A lysine stands out on the target surface, its positive charge met by a cluster of aspartates from the starting nanobody. The target is bacterial type 2 dihydrofolate reductase, and the rest of the site mixes tyrosines, aliphatic side chains and exposed backbone.

Target sequence: MERSSNEVSNPVAGNFVFPSNATFGMGDRVRKKSGAAWQGQIVGWYCTNLTPEGYAVESEAHPGSVQIYPVAALERIN

Starting nanobody: QVQLQESGGGLVQAGGSLRLSCAASGSLGSGYEAGWYRQAPGKEREFVAGIDTDGDTYYADSVKGRFTISRDNDTVYLQMNSLKPEDTAVYYCAAVALVNVRGPRVREYWGQGTQVTVSS

Every structure and effect described here comes from a prediction model, and none is measured. Numbering runs sequentially along each chain, without an antibody scheme. Mutations are always in the nanobody and are made on the parent sequence, the best design up to that point.

## Design 1: positions 53 and 103

The mutations are T to P at position 53 and G to L at position 103. T53, in CDR2, hydrogen bonds to the backbone of target I68 and rests on target Y69, while G103, in CDR3, has no stable partner. The design is predicted to bind better and becomes the parent sequence.

P53 trades the hydrogen bond for packing along target Q67, I68 and Y69, and L103 makes no lasting contact. Proline may fit this strand well and stiffen the loop, though either mutation could be responsible.

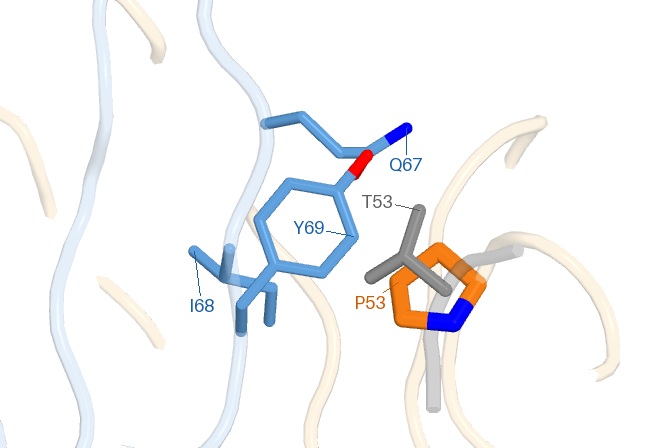
T to P at position 53 beside target Q67, I68 and Y69, with the old side chain gray, the new one orange and the target blue. The close-ups each come from a single predicted structure, whose polar contacts are dashed; some don't hold up in repeat predictions, and the text doesn't count them.

## Design 2: positions 94 and 104

CDR3 takes A to W at position 94 and P to L at position 104. A94 touches target L50, and P104 sits on target V43, G44 and A56. Predicted binding is worse, so the parent sequence stays.

W94 still meets L50, but L104 reaches only V43, and the nanobody's V96 loses L50. One or both larger side chains may crowd the interface.

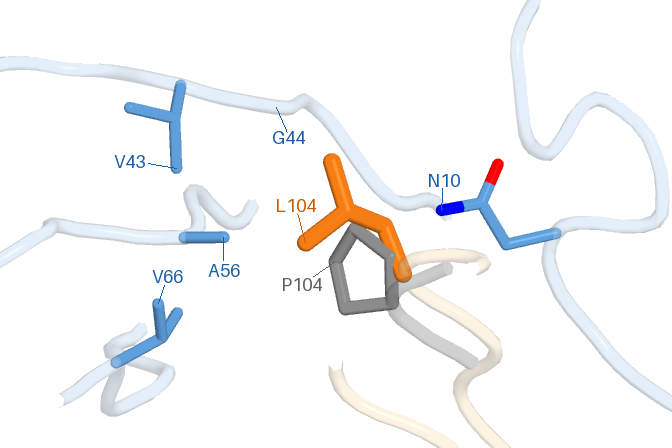
P to L at position 104, near target V43, G44 and A56.

## Design 3: positions 53 and 54

Here CDR2 gets P to K at position 53 and D to Q at position 54. P53 lies along target Q67 to Y69. D54 forms a salt bridge with target K32, packs on target A36 and Y69, and hydrogen bonds to that tyrosine. The pair is predicted to bind far worse and is dropped.

No reliable complex emerges. Adding a positive charge and removing a negative one near the target's lysine is a plausible cause.

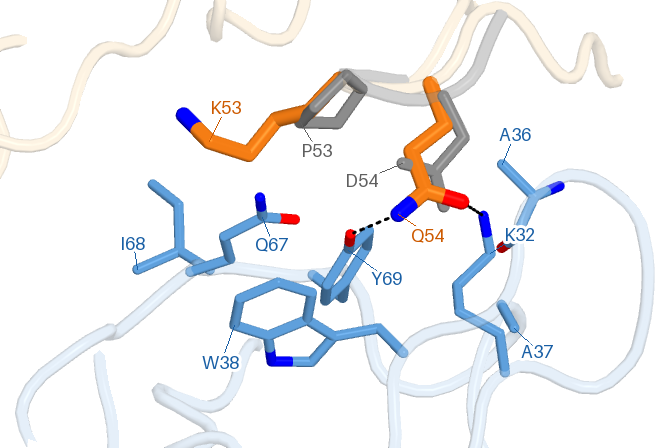
D to Q at position 54 and P to K at position 53, with target K32, A36 and Q67 to Y69.

## Design 4: position 106

The single mutation is V to I at position 106, where the CDR3 valine lies against target Y46 and I68. This design is predicted to bind far worse, and the parent sequence stands.

The model cannot place the nanobody with confidence. The contacts do not explain so large a response to one added carbon.

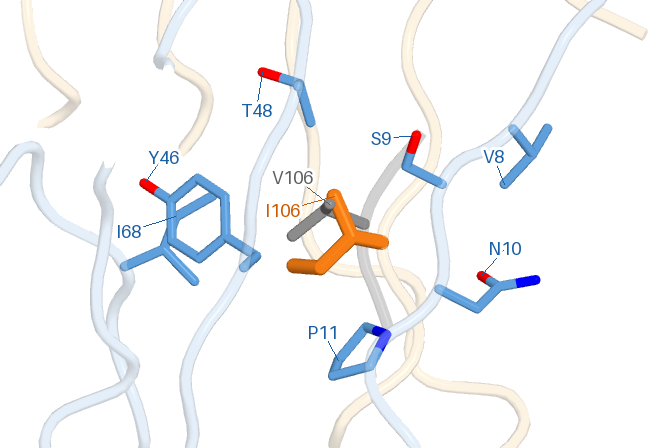
V to I at position 106, beside target Y46, T48 and I68.

## Design 5: position 31

In CDR1 comes G to L at position 31, replacing a glycine that only grazes target Q67. The prediction is for worse binding, and glycine stays.

L31 packs against Q67, while the nanobody's P53 loses that contact. Leucine may be a poor partner because it cannot hydrogen bond with the glutamine's amide.

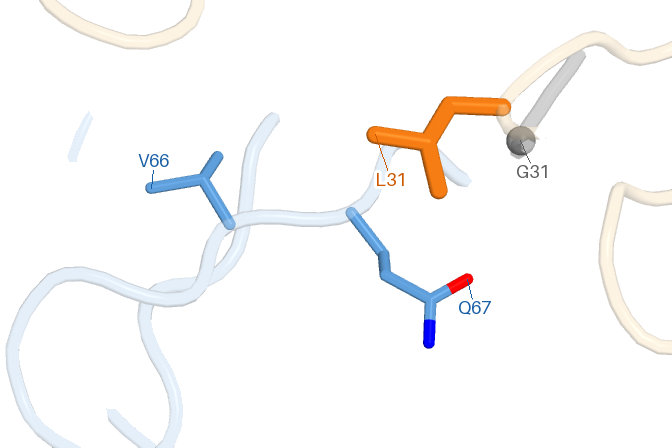
G to L at position 31, next to target V66 and Q67.

## Design 6: positions 54 and 107

This design combines D to P at position 54 with R to H at position 107. Both old residues form salt bridges, D54 with target K32 and R107 with target E7. It is predicted to bind far worse and is set aside.

P54 keeps the packing on target A36 and Y69 but makes no polar bonds, and H107 hydrogen bonds to target E7 and S9. Losing both charge pairs may be costly, and consecutive prolines could strain CDR2.

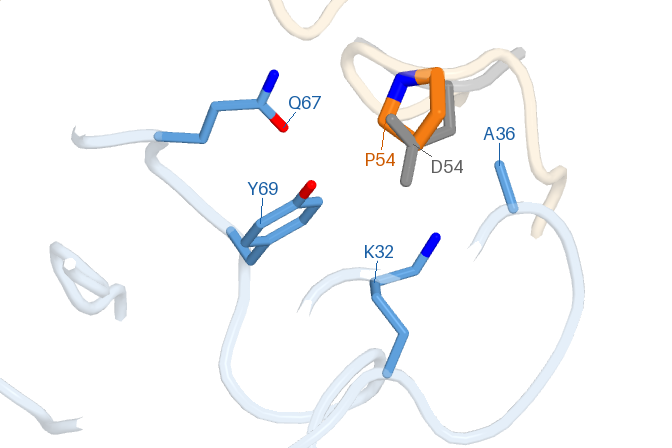
D to P at position 54, among target K32, A36 and Y69.

## Design 7: positions 33 and 104

The mutations are E to L at position 33 and P to E at position 104. E33, in CDR1, hydrogen bonds to target Y46 and T51 and touches target P70, while P104 covers target V43, G44 and A56. Predicted binding is far worse, and neither is kept.

No dependable pose results. A charged glutamate on that nonpolar patch is a likely liability, although L33 may contribute.

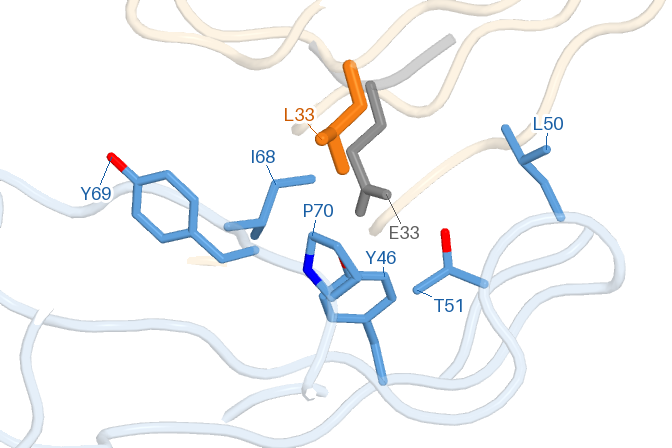
E to L at position 33, with target Y46, T51 and P70.

## Design 8: position 95

Next is A to V at position 95, a CDR3 residue that just brushes target L50. The design is predicted to bind about as well as the parent sequence, which is retained.

Valine hardly reaches L50 either, so the extra bulk seems to add little to the interface.

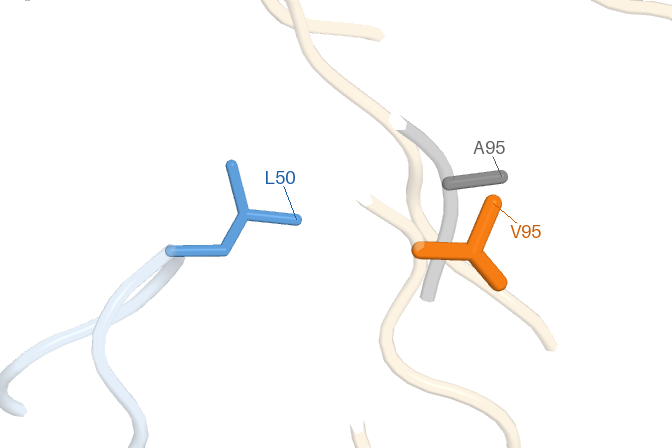
A to V at position 95, near target L50.

## Design 9: positions 53 and 97

P to K at position 53 is paired with A to P at position 97. P53 packs along target Q67 to Y69, and A97 makes only glancing contact with target I68. The result is predicted to bind far worse and is discarded.

The complex has no trustworthy arrangement. Lysine at 53 is shared with design 3, which casts suspicion on it, but proline could also distort CDR3.

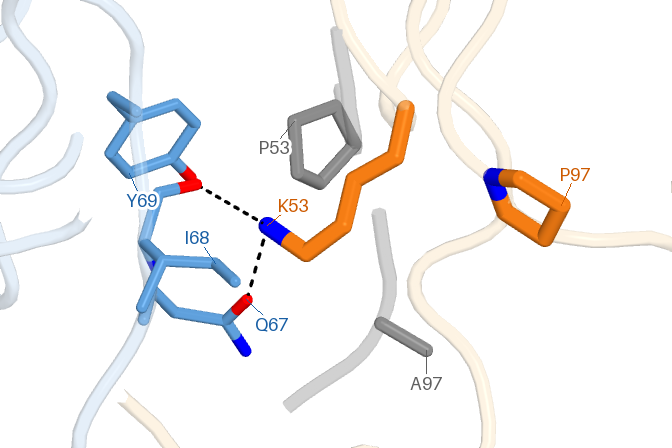
P to K at position 53 and A to P at position 97, with target Q67, I68 and Y69.

## Design 10: positions 52 and 106

This pair is D to L at position 52 and V to R at position 106. D52 forms a salt bridge with target K32 and touches target Y69, and V106 rests on target Y46 and I68. Binding is predicted to be far worse, leaving the parent sequence in place.

The model settles on no clear pose. Removing a charge pair and putting arginine on a hydrophobic surface could each account for that.

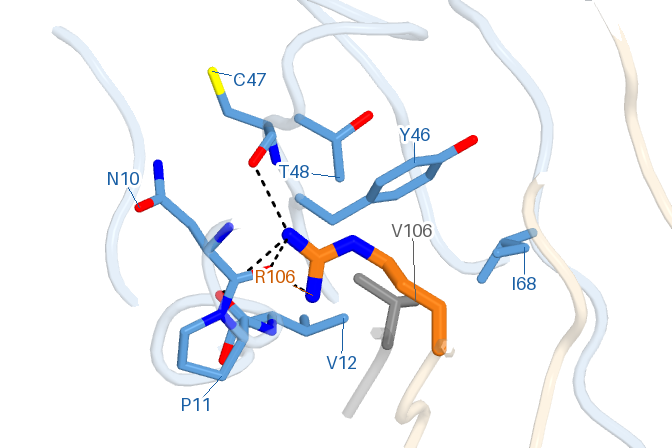
V to R at position 106, near target V12, Y46 and I68.

## Design 11: position 97

The mutation is A to R at position 97, at the fringe of target I68. Predicted binding is essentially unchanged, and alanine stays.

R97 scarcely touches I68, though the nanobody's Y58 picks up target A73. The position probably has room for a long side chain without gaining from it.

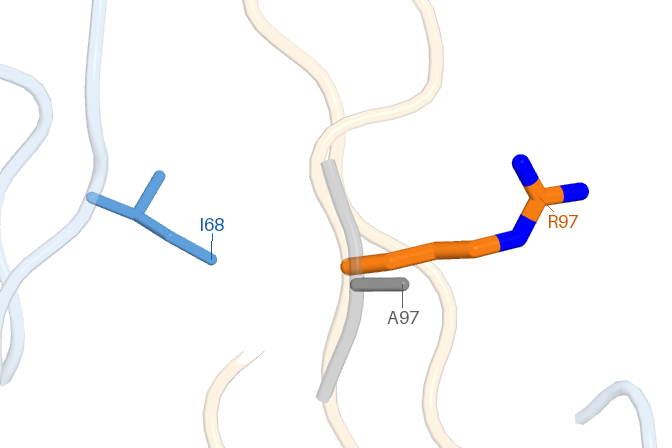
A to R at position 97, near target I68.

## Design 12: positions 56 and 106

D to F at position 56 comes with V to I at position 106. D56 pairs with target K32, and V106 packs on target Y46 and I68. The design is predicted to bind about the same and is not adopted.

F56 lies against target K33, A72 and A73, and I106 adds target V12 to valine's partners. The nanobody's P53 and V101 lose contacts, perhaps offsetting these gains. Isoleucine at 106 fared very differently alone, so its effect appears to depend on context.

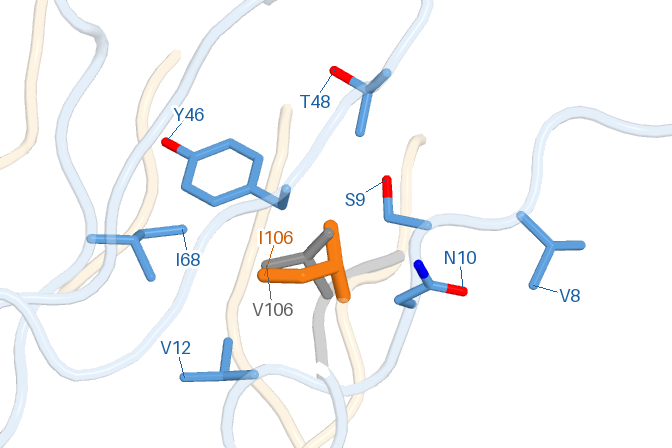
V to I at position 106, with target V12, Y46 and I68.

## Design 13: positions 54 and 104

Here the mutations are D to F at position 54 and P to E at position 104. D54 bonds to target K32 and Y69, and P104 sits over target V43, G44 and A56. The prediction is far worse binding, so both are dropped.

There is no credible pose to inspect. As in design 7, glutamate on the nonpolar patch is suspect, but the bulky F54 may also matter.

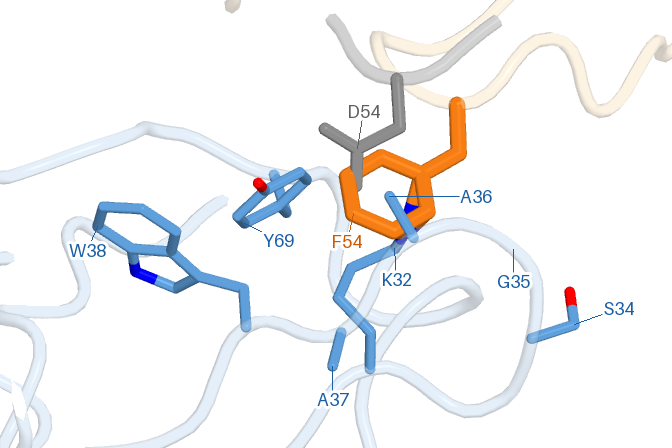
D to F at position 54, among target K32, A36, W38 and Y69.

## Design 14: position 31

This design makes G to S at position 31, where glycine barely reaches target Q67. It is predicted to bind better and takes over as the parent sequence.

S31 packs on Q67 and hydrogen bonds both to it and to the backbone of target I68. The nanobody's P53 loses Q67, just as it did with leucine here, so the difference probably lies in serine's small size and hydroxyl group.

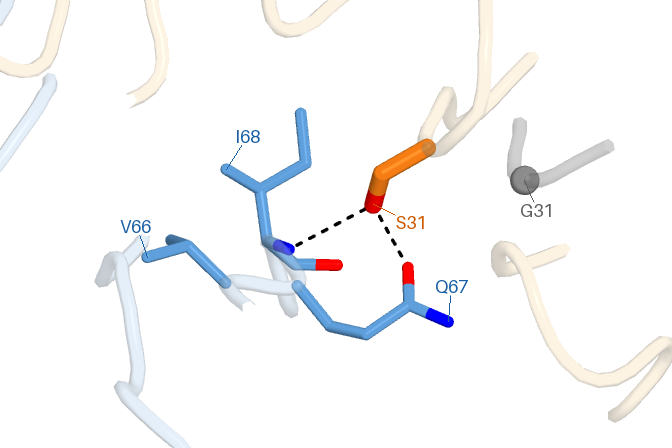
G to S at position 31, beside target Q67 and I68.

## Design 15: positions 33 and 104

E to A at position 33 joins P to V at position 104. E33 hydrogen bonds to target Y46 and T51, and P104 now touches target V12, V43, G44 and A56. Predicted binding is better, and this becomes the parent sequence.

The nanobody shifts on the target. A33 has no steady partner, and V104 packs on target F16, G44 and A56. Nanobody D54 gains a hydrogen bond to target Q67, while framework Y37 loses its bonds to the target backbone. The smaller alanine may permit the shift and valine may suit the patch, but their effects cannot be separated.

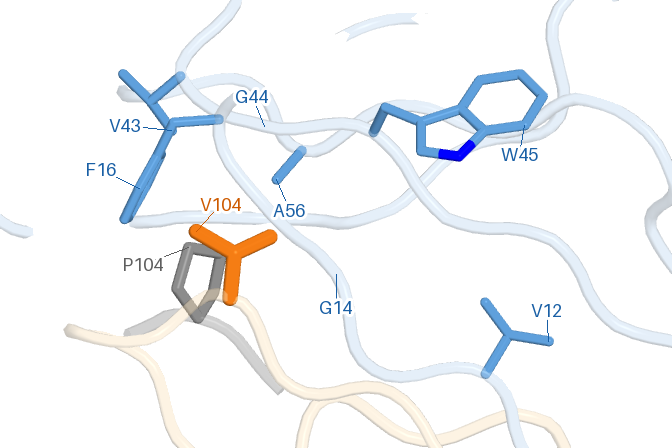
P to V at position 104, with target F16, V43, G44 and A56.

## Design 16: positions 104 and 108

The mutations are V to S at position 104 and E to D at position 108. V104 covers target F16, G44 and A56, while E108 hydrogen bonds to target T48 and the backbone of target N49 and L50. This design is predicted to bind far worse and is not kept.

S104 only skims the patch. D108 keeps the backbone bonds but loses the bond to T48. Lost hydrophobic packing and shorter reach could both contribute.

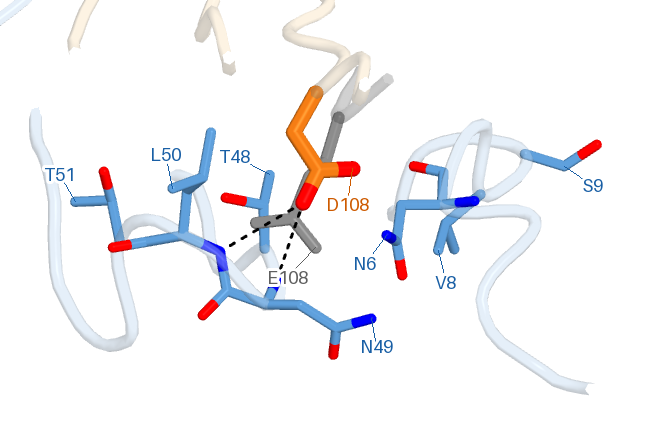
E to D at position 108, beside target T48, N49 and L50.

## Design 17: positions 53 and 109

P to N at position 53 is combined with Y to G at position 109. P53 now only brushes target Q67 to Y69, and Y109 has no steady target contact. Predicted binding is far worse, and the parent sequence holds.

N53 hydrogen bonds to target Q67, but nanobody D54 loses its bond there and S31 loses its bond to the target's I68 backbone. Asparagine may disrupt this polar network, or glycine may loosen CDR3.

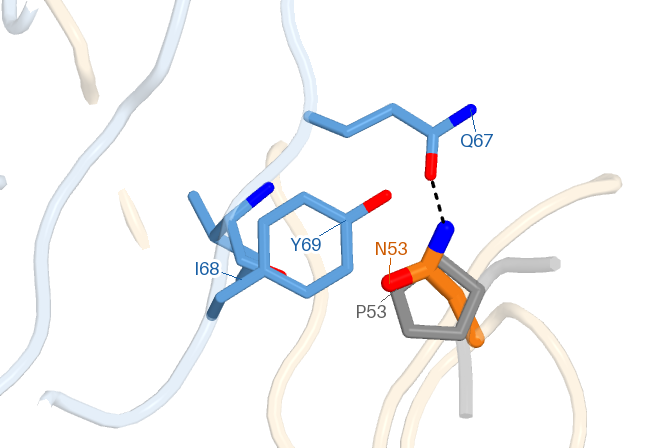
P to N at position 53, with target Q67, I68 and Y69.

## Design 18: positions 54 and 103

This design carries D to L at position 54 and L to F at position 103. D54 bonds to target K32, Q67 and Y69, and L103 lightly touches target G14 to F16. It is predicted to bind about equally well, so the parent sequence remains.

L54 packs on target A36, W38 and Y69. F103 meets target V12, and its backbone hydrogen bonds to target N15. These contacts may compensate for the lost polar bonds, suggesting that the salt bridge at 54 is replaceable.

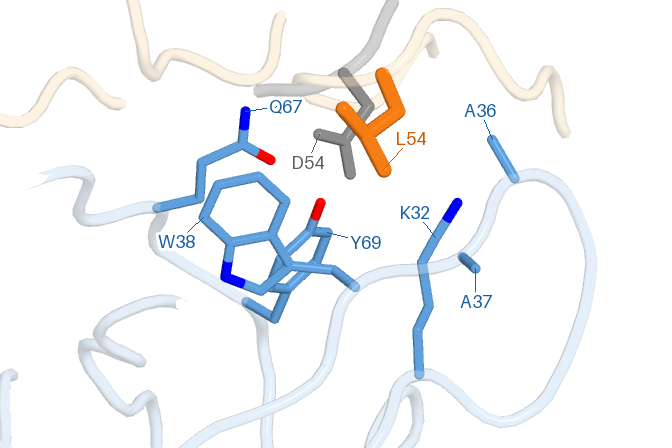
D to L at position 54, among target K32, A36, W38 and Y69.

## What the predictions favor

The best overall is design 15, which differs from the start by S31, A33, P53, L103 and V104. It is predicted to bind far better than the starting nanobody, with moderate confidence in the modelled interface.

Final sequence: QVQLQESGGGLVQAGGSLRLSCAASGSLGSSYAAGWYRQAPGKEREFVAGIDPDGDTYYADSVKGRFTISRDNDTVYLQMNSLKPEDTAVYYCAAVALVNVRLVRVREYWGQGTQVTVSS

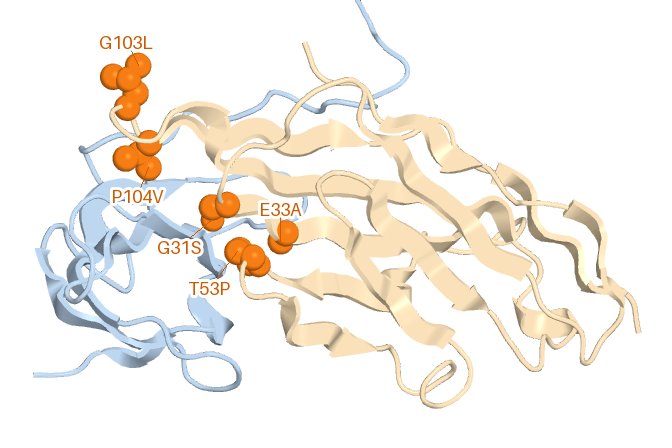
The final complex, with the target pale blue, the nanobody pale orange and the changed side chains as orange spheres.

On the polar side of the site, the predictions favor nanobody aspartates at 52, 54 and 56 around target K32. Those at 54 and 56 can each give way to a hydrophobic residue in particular combinations, without a net gain. A small hydrogen-bonding residue at 31 suits target Q67 and the I68 backbone, and this is the only improvement traced to a single mutation. Proline at 53 and alanine at 33 belong to favored pairs.

CDR3 supplies mostly hydrophobic contacts: V104 on target F16, G44 and A56, V106 on target Y46 and I68, L98 and V101 on target V66, and V96 on target L50, which framework Y37 and W110 also cover. Glutamate at 108 provides the reach to bond with target T48 and the neighboring backbone.

The predictions disfavor leucine at 31 and, on the evidence of paired mutations, lysine or asparagine at 53, polar or charged residues at 104, and arginine at 106. Overall they favor acidic and small polar groups near the target's lysine and glutamine, and compact nonpolar side chains on its hydrophobic patches.